# Tuning a minibinder against a DUF86 protein

The starting design is an 82-residue minibinder that lays its second helix across a mostly helical surface of its target, a DUF86 domain-containing protein from Acidimicrobiia. All structures and binding effects here are computed, not measured.

Target sequence: MTPAGPDREVVGRRLRALDDALADLEILRDVSVDRLRAEPLTRAAAERLLQVVVDLAIDVNAHLVVTALGRAPATGRESFTLLVDVGAIDQELADRLAPSAGLRNVLVHRYTDIRVELVAAAIGPVLDDFAAYVRAVATHIA

Starting design: NPFEKFIKKVEEDIIKFLEEIEKLIEDFEKKDGKDAEKDLEEFLYYVDMYISDFDLRLLHAIVVYLQAKRDDDKKDDKDDKK

Here is the predicted structure of the unmutated complex.
């Protein structure tokens, strides 16, 4: 349940947190698969940052969708799709972002072995697509 | 050294989190109980927000440590080359 703060302030706070997470993830952009295998702390940080980026975006999506459309998204994937109807992102960006809900679902189940190759491969696209996401949503709420 | 900086940063983040929770508990204790369900929902919302903030600060501290450790390793490798 969202408290009685201004809706723009809540979304803005989460977008700043998302920017911060992306800045930290950027440090790992070129991390190799071999490094992820050899360095458990680096692997854990990469996995957790990927999860956090997607979770923050889904939280923002839910807020925007409820505000504009009067209903909550049923899934994280739907939350990106409905942002097109809200007018916050275009269809091409939504199509690139929606699969990240699947990645997030795998990462949340911390006892599931995710292959380090998938972690390494996800970092670049997540950085690029979620930077575009932040820009689009920030413009929308301005 | 990077590890000492990391431990100090984590310590500061833990203290900040505990202060935020303590203040939240104090504010909750001042409620008169007339709308207890609403008061609890608000309380749990802020608890979740502070947990999320702390998680991000910890991740940042880890990344800063990893970067500093990597910089030290590169420095040692250069010193070892002859």
């Amino acid at each position: 349940m969202t408290p009685a703060g201004p809706d723009r302030e809540v979304v803005g706070r989460r977008l700043r947190a998302l920017d911060d997470a992306l800045a930290d993830l950027e440090i790992l952009r070129d991390v190799s698969v071999d490094r992820l295998r050899a360095e458990p702390l680096t692997r854990a940080a990469a996995e957790r940052l990927l999860q956090v980026v997607v979770d923050l975006a889904i939280d923002v999506n839910a807020h925007l969708v409820v505000t504009a459309l009067g209903r909550a998204p049923a899934t994280g994937r739907e939350s990106f799709t409905l942002l097109v109807d809200v007018g916050a992102i275009d269809q091409e960006l939504a199509d690139r972002l929606a699969p990240s809900a699947g990645l997030r679902n795998v990462l949340v189940h911390r006892y599931t072995d995710i292959r380090v190759e998938l972690v390494a491969a996800a970092i670049g696209p997540v950085l690029d697509d979620f930077a575009a996401y932040v820009r689009a949503v920030a413009t929308h709420i301005a | 050294n990077p590890f000492e900086k990391f431990i100090k940063k984590v310590e500061e983040d833990i203290i900040k989190f505990l202060e935020e929770i303590e203040k939240l508990i104090e504010d909750f204790e001042k409620k008169d109980g007339k709308d207890a369900e609403k008061d609890l929902e608000e309380f749990l919302y802020y608890v979740d927000m502070y947990i999320s903030d702390f998680d991000l600060r910890l991740l940042h501290a880890i990344v800063v440590y990893l970067q500093a450790k990597r910089d030290d390793d590169k420095k040692d490798d250069k010193d070892d080359k002859k």

In the middle of the interface, binder L56 rests on target A17 and V52, and binder L59 on target R48 and L49. Beside them, binder D55 forms a salt bridge with target R48, and binder H60 hydrogen-bonds to target D24.

Every substitution is in the binder. Each mutant is compared with its parent, the best design up to that point.

## Around target I27 and R35

The first mutant changes V to A at position 63 and R to Y at position 70. V63 touches target D24 and I27, while R70 lies against the like-charged target R35. Predicted binding worsens sharply, and the parent stays. No reliable bound structure emerges, so contacts cannot explain the loss.

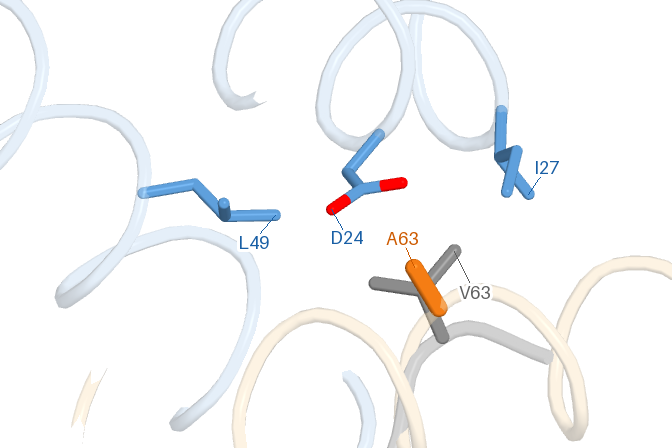
V to A at position 63, with the old side chain gray, the new one orange, and target D24, I27 and L49 blue. Throughout, dashed lines are the polar contacts of just the one model drawn; the discussion ignores those that don't recur across predictions.

Next, R to Y at position 70 comes with S to V at position 52 and K to Q at position 82. Neither S52 nor K82 has a steady target contact. The combination is predicted to be affinity-enhancing and becomes the parent. Y70 lies against target R35, binder V52 grazes target R14 and L56, and Q82 stays free. Binder D48 gains a salt bridge to target R14 and binder Q67 a hydrogen bond to target R35, though some packing against target D24 and L41 goes. Tyrosine probably helps by covering the arginine without repelling it.

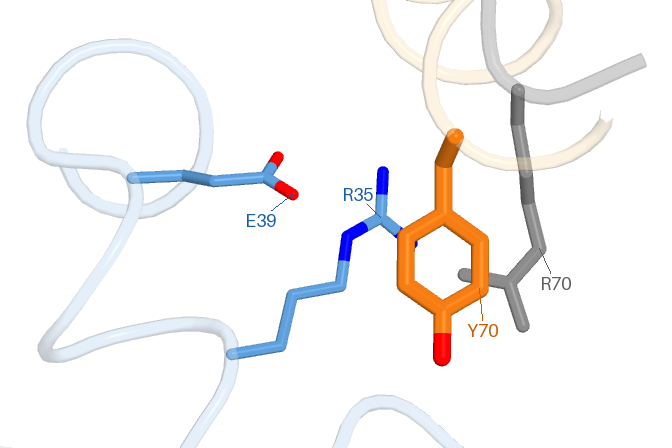
R to Y at position 70, beside target R35 and E39.

Another mutant changes K to E at position 16, away from the interface, and Y to R at position 70, where the ring meets target R35. Introduced into the parent, the pair produces a predicted loss in binding and is dropped. Some packing against target L41 and T42 appears, but the two arginines are close again and binder Q67 loses its hydrogen bond. Repulsion at position 70 is the likely cause.

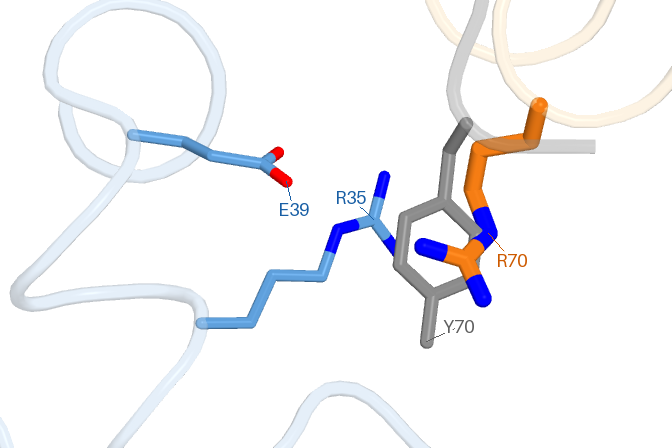
Y to R at position 70, beside target R35 and E39.

## Facing target R13 and R14

D to S at position 48 is paired with D to S at position 53. D48 forms a salt bridge with target R14, and D53 brushes target R13. The change seems to hurt modelled binding badly and is discarded. No dependable placement is found. Removing two negative charges near arginines may matter, but there are no contacts to confirm it.

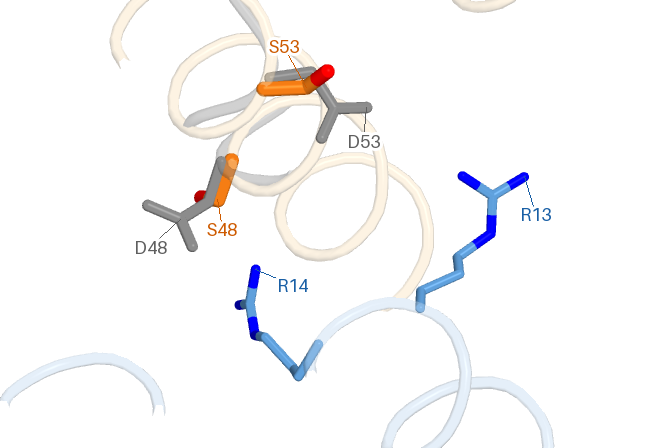
D to S at positions 48 and 53, overlaid on the parent's pose near target R13 and R14.

The next substitutions are Y to D at position 45 and I to L at position 62. Y45 rests on target V10, while I62 has no steady partner. Predicted binding improves, and both are kept. D45 forms salt bridges with target R13 and R14, whereas L62 only skims target A45. Binder Y46 also reaches target R13, and binder L56 target A21. Charge pairing plausibly contributes, although neither substitution is tested alone.

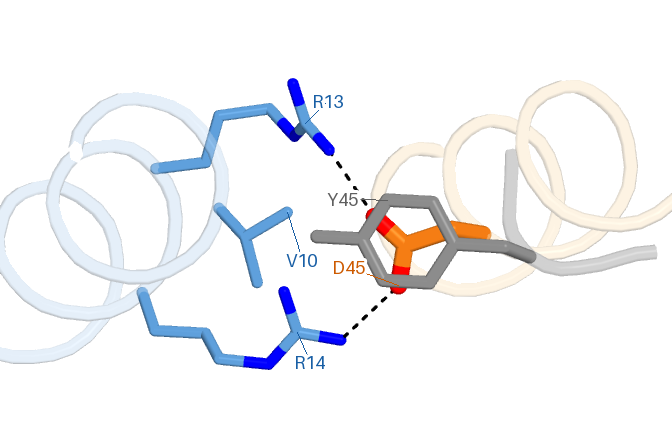
Y to D at position 45, with target V10, R13 and R14.

Y to D at position 50 now accompanies L to I at position 56. Y50 makes no lasting contact, and binder L56 sits on target A17, A21 and V52. The prediction marks this mutant as affinity-enhancing, making it the parent. I56 keeps those neighbors and adds target D20, while binder V52 settles against target L56. Target R13 trades binder D45 and Y46 for salt bridges with D50 and D53 and a backbone hydrogen bond with M49. Both the added acid and a closer fit of the branched side chain may contribute.

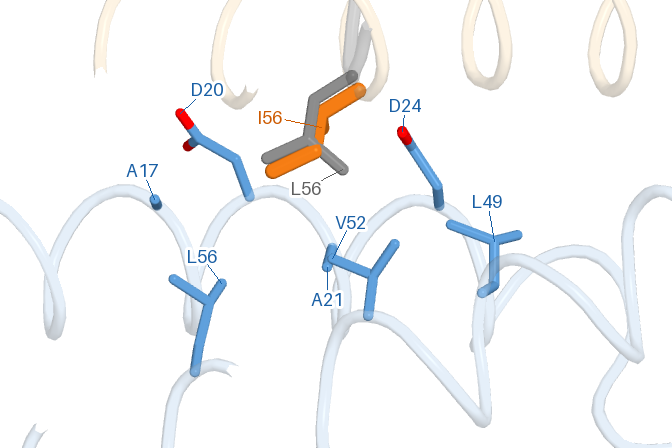
L to I at position 56, among target A17, D20, A21 and V52.

## Around target A45, R48 and L49

One mutant introduces L to F at position 59 and V to F at position 63. L59 lies against target R48 and L49, and V63 against target I27 and L28. Together they produce a large predicted loss in binding and are rejected. The complex cannot be modelled with confidence, perhaps because the rings need more room than this surface offers.

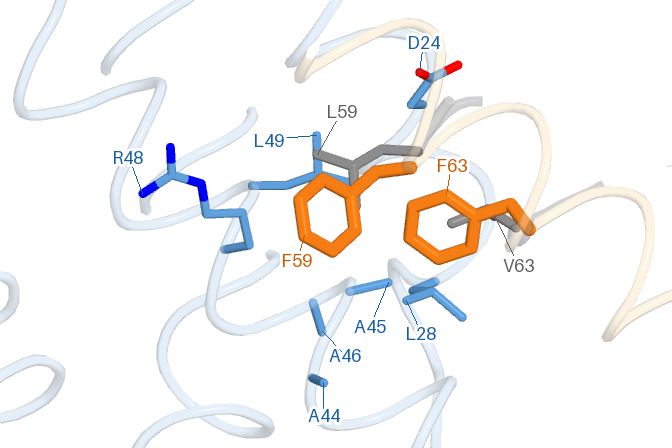
L to F at position 59 and V to F at position 63, near target L28, A45, R48 and L49.

Another combines L to F at position 62 with V to Y at position 63. L62 just reaches target A45, and V63 contacts target I27 and L28. This change seems to hurt predicted binding severely, so the parent stands. Again there is no trustworthy bound structure. Both aromatic pairs put a ring at position 63, which suggests crowding there without proving it.

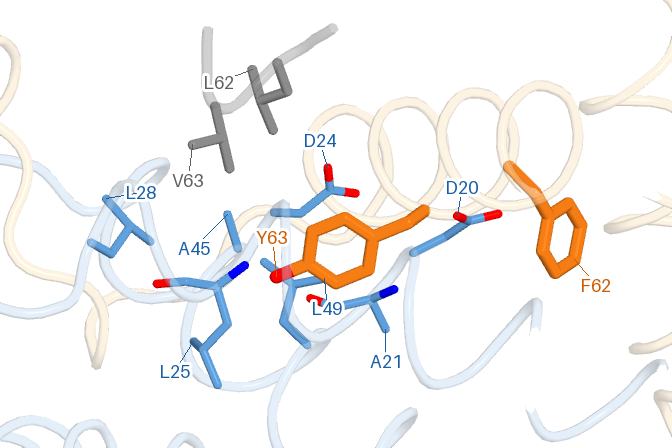
L to F at position 62 and V to Y at position 63, overlaid on the parent's pose near target D24, L28, A45 and L49.

D to K at position 48 then comes with D to E at position 55. In this parent D48 has no steady partner, while D55 pairs with target R48. Computed binding improves, and both substitutions carry forward. E55 keeps the salt bridge and also lies along target R48, probably thanks to its extra methylene. K48 forms a salt bridge with target D59, despite sitting near the positive target R14. Either could account for the gain.

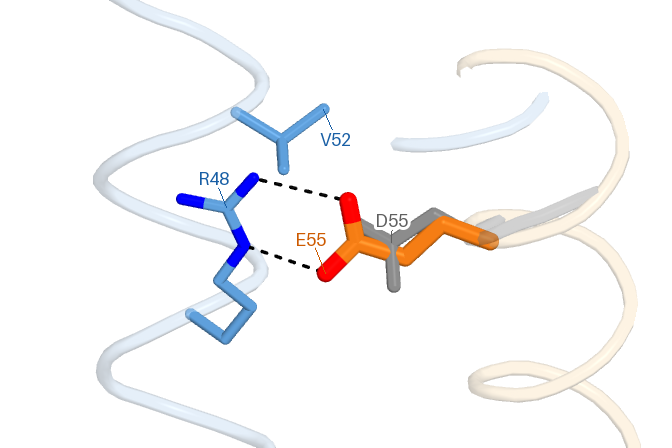
D to E at position 55, with target R48 and V52.

## Along the target surface from E9 to I27

The following mutant has D to A at position 53 and H to Q at position 60. D53 pairs with target R13, and H60 touches and hydrogen-bonds to target D24. It is predicted to be affinity-neutral and is not adopted. Q60 reproduces the histidine's contacts. A53 touches nothing steadily, and target R13 shifts from binder M49 and D50 to D45 and Y46, which may compensate.

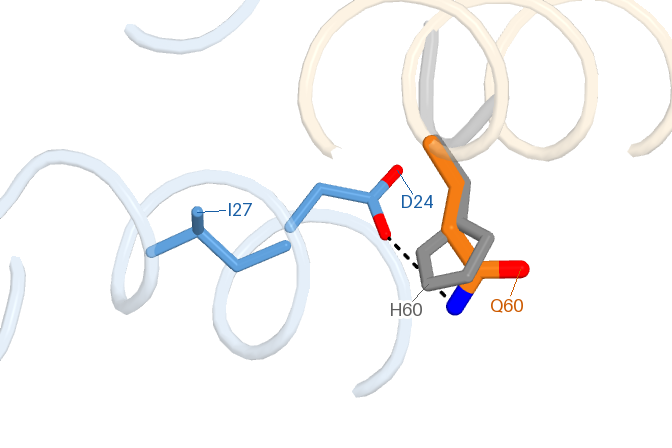
H to Q at position 60, beside target D24 and I27.

M to F at position 49 is tried with Q to M at position 67. M49 lies across target R13 and R14, with a backbone hydrogen bond to the former. Q67 touches target I27 and hydrogen-bonds to target R35. In the parent, the pair produces a loss in expected binding and is set aside. F49 extends to target A17 and M67 moves to target V31, but both hydrogen bonds vanish, as do the salt bridges of binder K48 and D50. The new nonpolar contacts apparently fail to repay the polar ones lost.

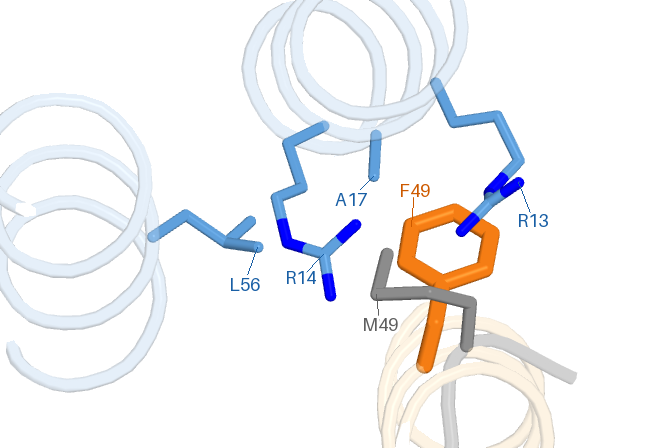
M to F at position 49, with target R13, R14, A17 and L56.

Three reversions come together: D to Y at position 50, I to L at position 56 and Q to K at position 82. D50 pairs with target R13, I56 covers target A17, D20, A21 and V52, and Q82 is free. The change seems to hurt computed binding, and the parent remains. Y50 and K82 find no steady partner, and binder L56 lacks the contact with target D20. Target R13 turns from binder D53 toward D45 and Y46, and binder M49 and H60 lose backbone hydrogen bonds. This supports D50 and I56 as a pair without separating them.

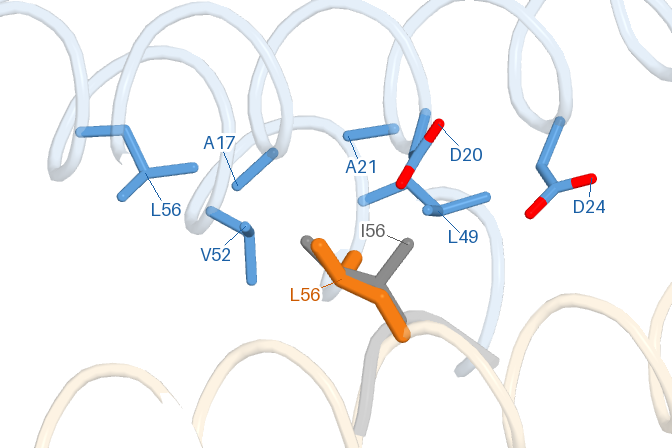
I to L at position 56, among target A17, D20, A21 and V52.

Next come D to E at position 45, I to F at position 56 and L to F at position 62. D45 pairs with target R14, I56 occupies the patch around target A17 and A21, and L62 grazes target A45. Predicted binding worsens greatly, and none is kept. Oversized rings are a plausible cause, but no reliable structure is available to show it.

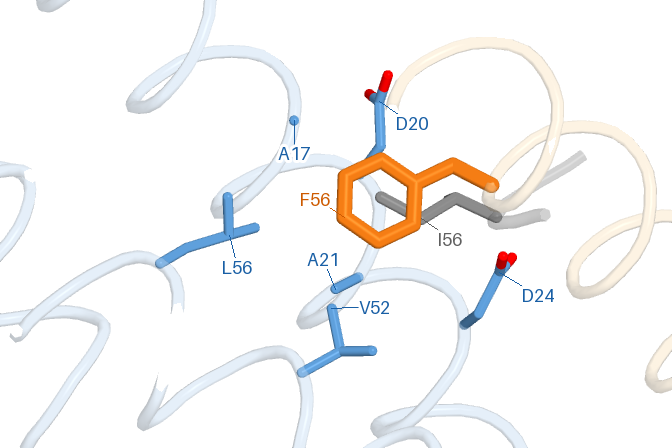
I to F at position 56, among target A17, D20, A21 and V52.

Y to N at position 46 is combined with V to A at position 63. Y46 hydrogen-bonds to target E9, and V63 meets target I27 and L28. The computed verdict is affinity-neutral, leaving the parent in place. N46 brushes target R13, and A63 retains both of valine's neighbors. Alanine therefore seems to fit here, so the first mutant's steep decline probably depends on its different background.

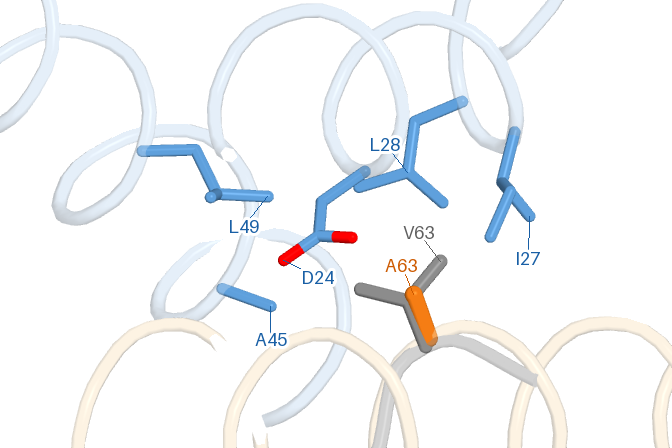
V to A at position 63, near target D24, I27 and L28.

Y to N at position 46 also appears with V to K at position 64. Y46 bonds to target E9, and V64 only skims target I27. Introduced into the parent, they produce no net change in predicted binding and are not retained. N46 hydrogen-bonds to target R13 and K64 leans on target I27, while binder V52 loses its packing against target L56. These exchanges may cancel.

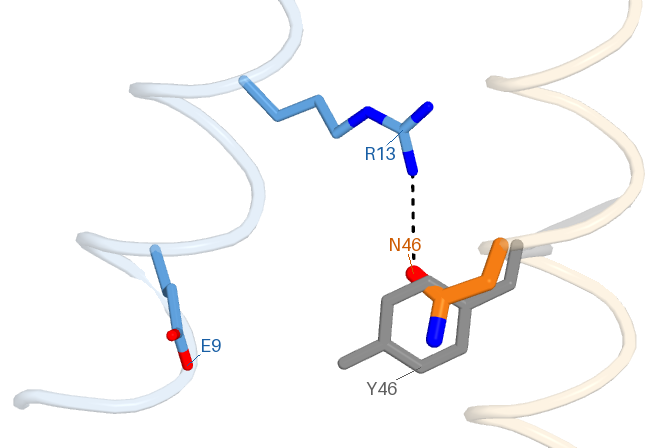
Y to N at position 46, with target E9 and R13.

I to L at position 7 is paired with H to R at position 60. I7, in the first helix, has no steady target contact, while H60 hydrogen-bonds to target D24. The change seems to do nothing appreciable to modelled binding, and the parent is kept. R60 forms a salt bridge with target D24 and touches target I27, but binder D53 now approaches the like-charged target D20, possibly offsetting any benefit.

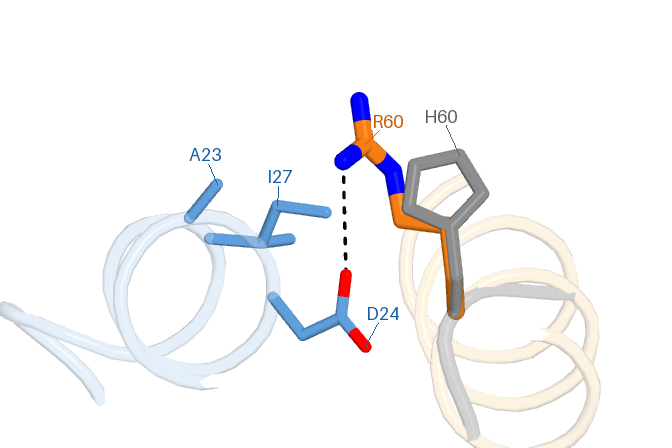
H to R at position 60, beside target A23, D24 and I27.

## The whole interface

The best design overall is the mutant that introduces K48 and E55. It also inherits D45, D50, V52, I56, L62, Y70 and Q82. It is predicted to bind far better than the starting design, with a confidently modelled interface.

Final design: NPFEKFIKKVEEDIIKFLEEIEKLIEDFEKKDGKDAEKDLEEFLDYVKMDIVDFEIRLLHALVVYLQAKYDDDKKDDKDDKQ

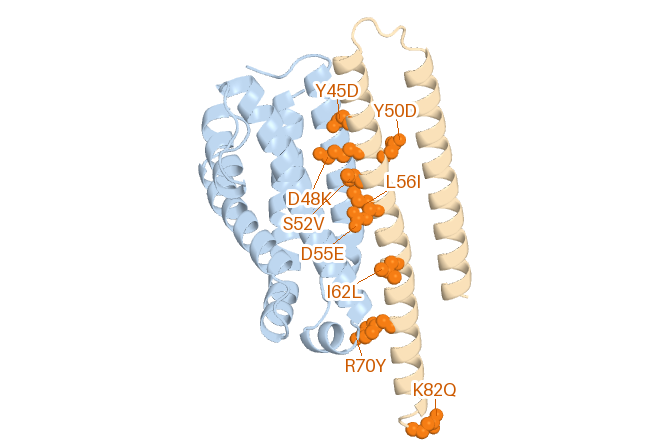
The final complex, with the target pale blue, the binder pale orange, and side chains that differ from the start as orange spheres.

The predictions favor a binding helix with an aliphatic center. Binder I56 covers target A17, D20, A21 and V52, binder L59 meets target A45, R48 and L49, and a small residue at binder position 63 fits against target I27 and L28.

Around that center, they favor complementary charges: binder D45, D50 and D53 facing target R13 and R14, binder E55 on target R48, and binder K48 reaching target D59. Binder position 60 suits a polar partner for target D24, with histidine, glutamine and arginine faring similarly in the combinations tried. Near target R35, the uncharged binder Q67 and Y70 are preferred.

The predictions argue against arginine at binder position 70 and against replacing binder M49 and Q67 together with phenylalanine and methionine. They also discourage aromatic rings at binder positions 56, 59, 62 and 63: none is tested alone, but every mutant carrying them is predicted to bind far worse.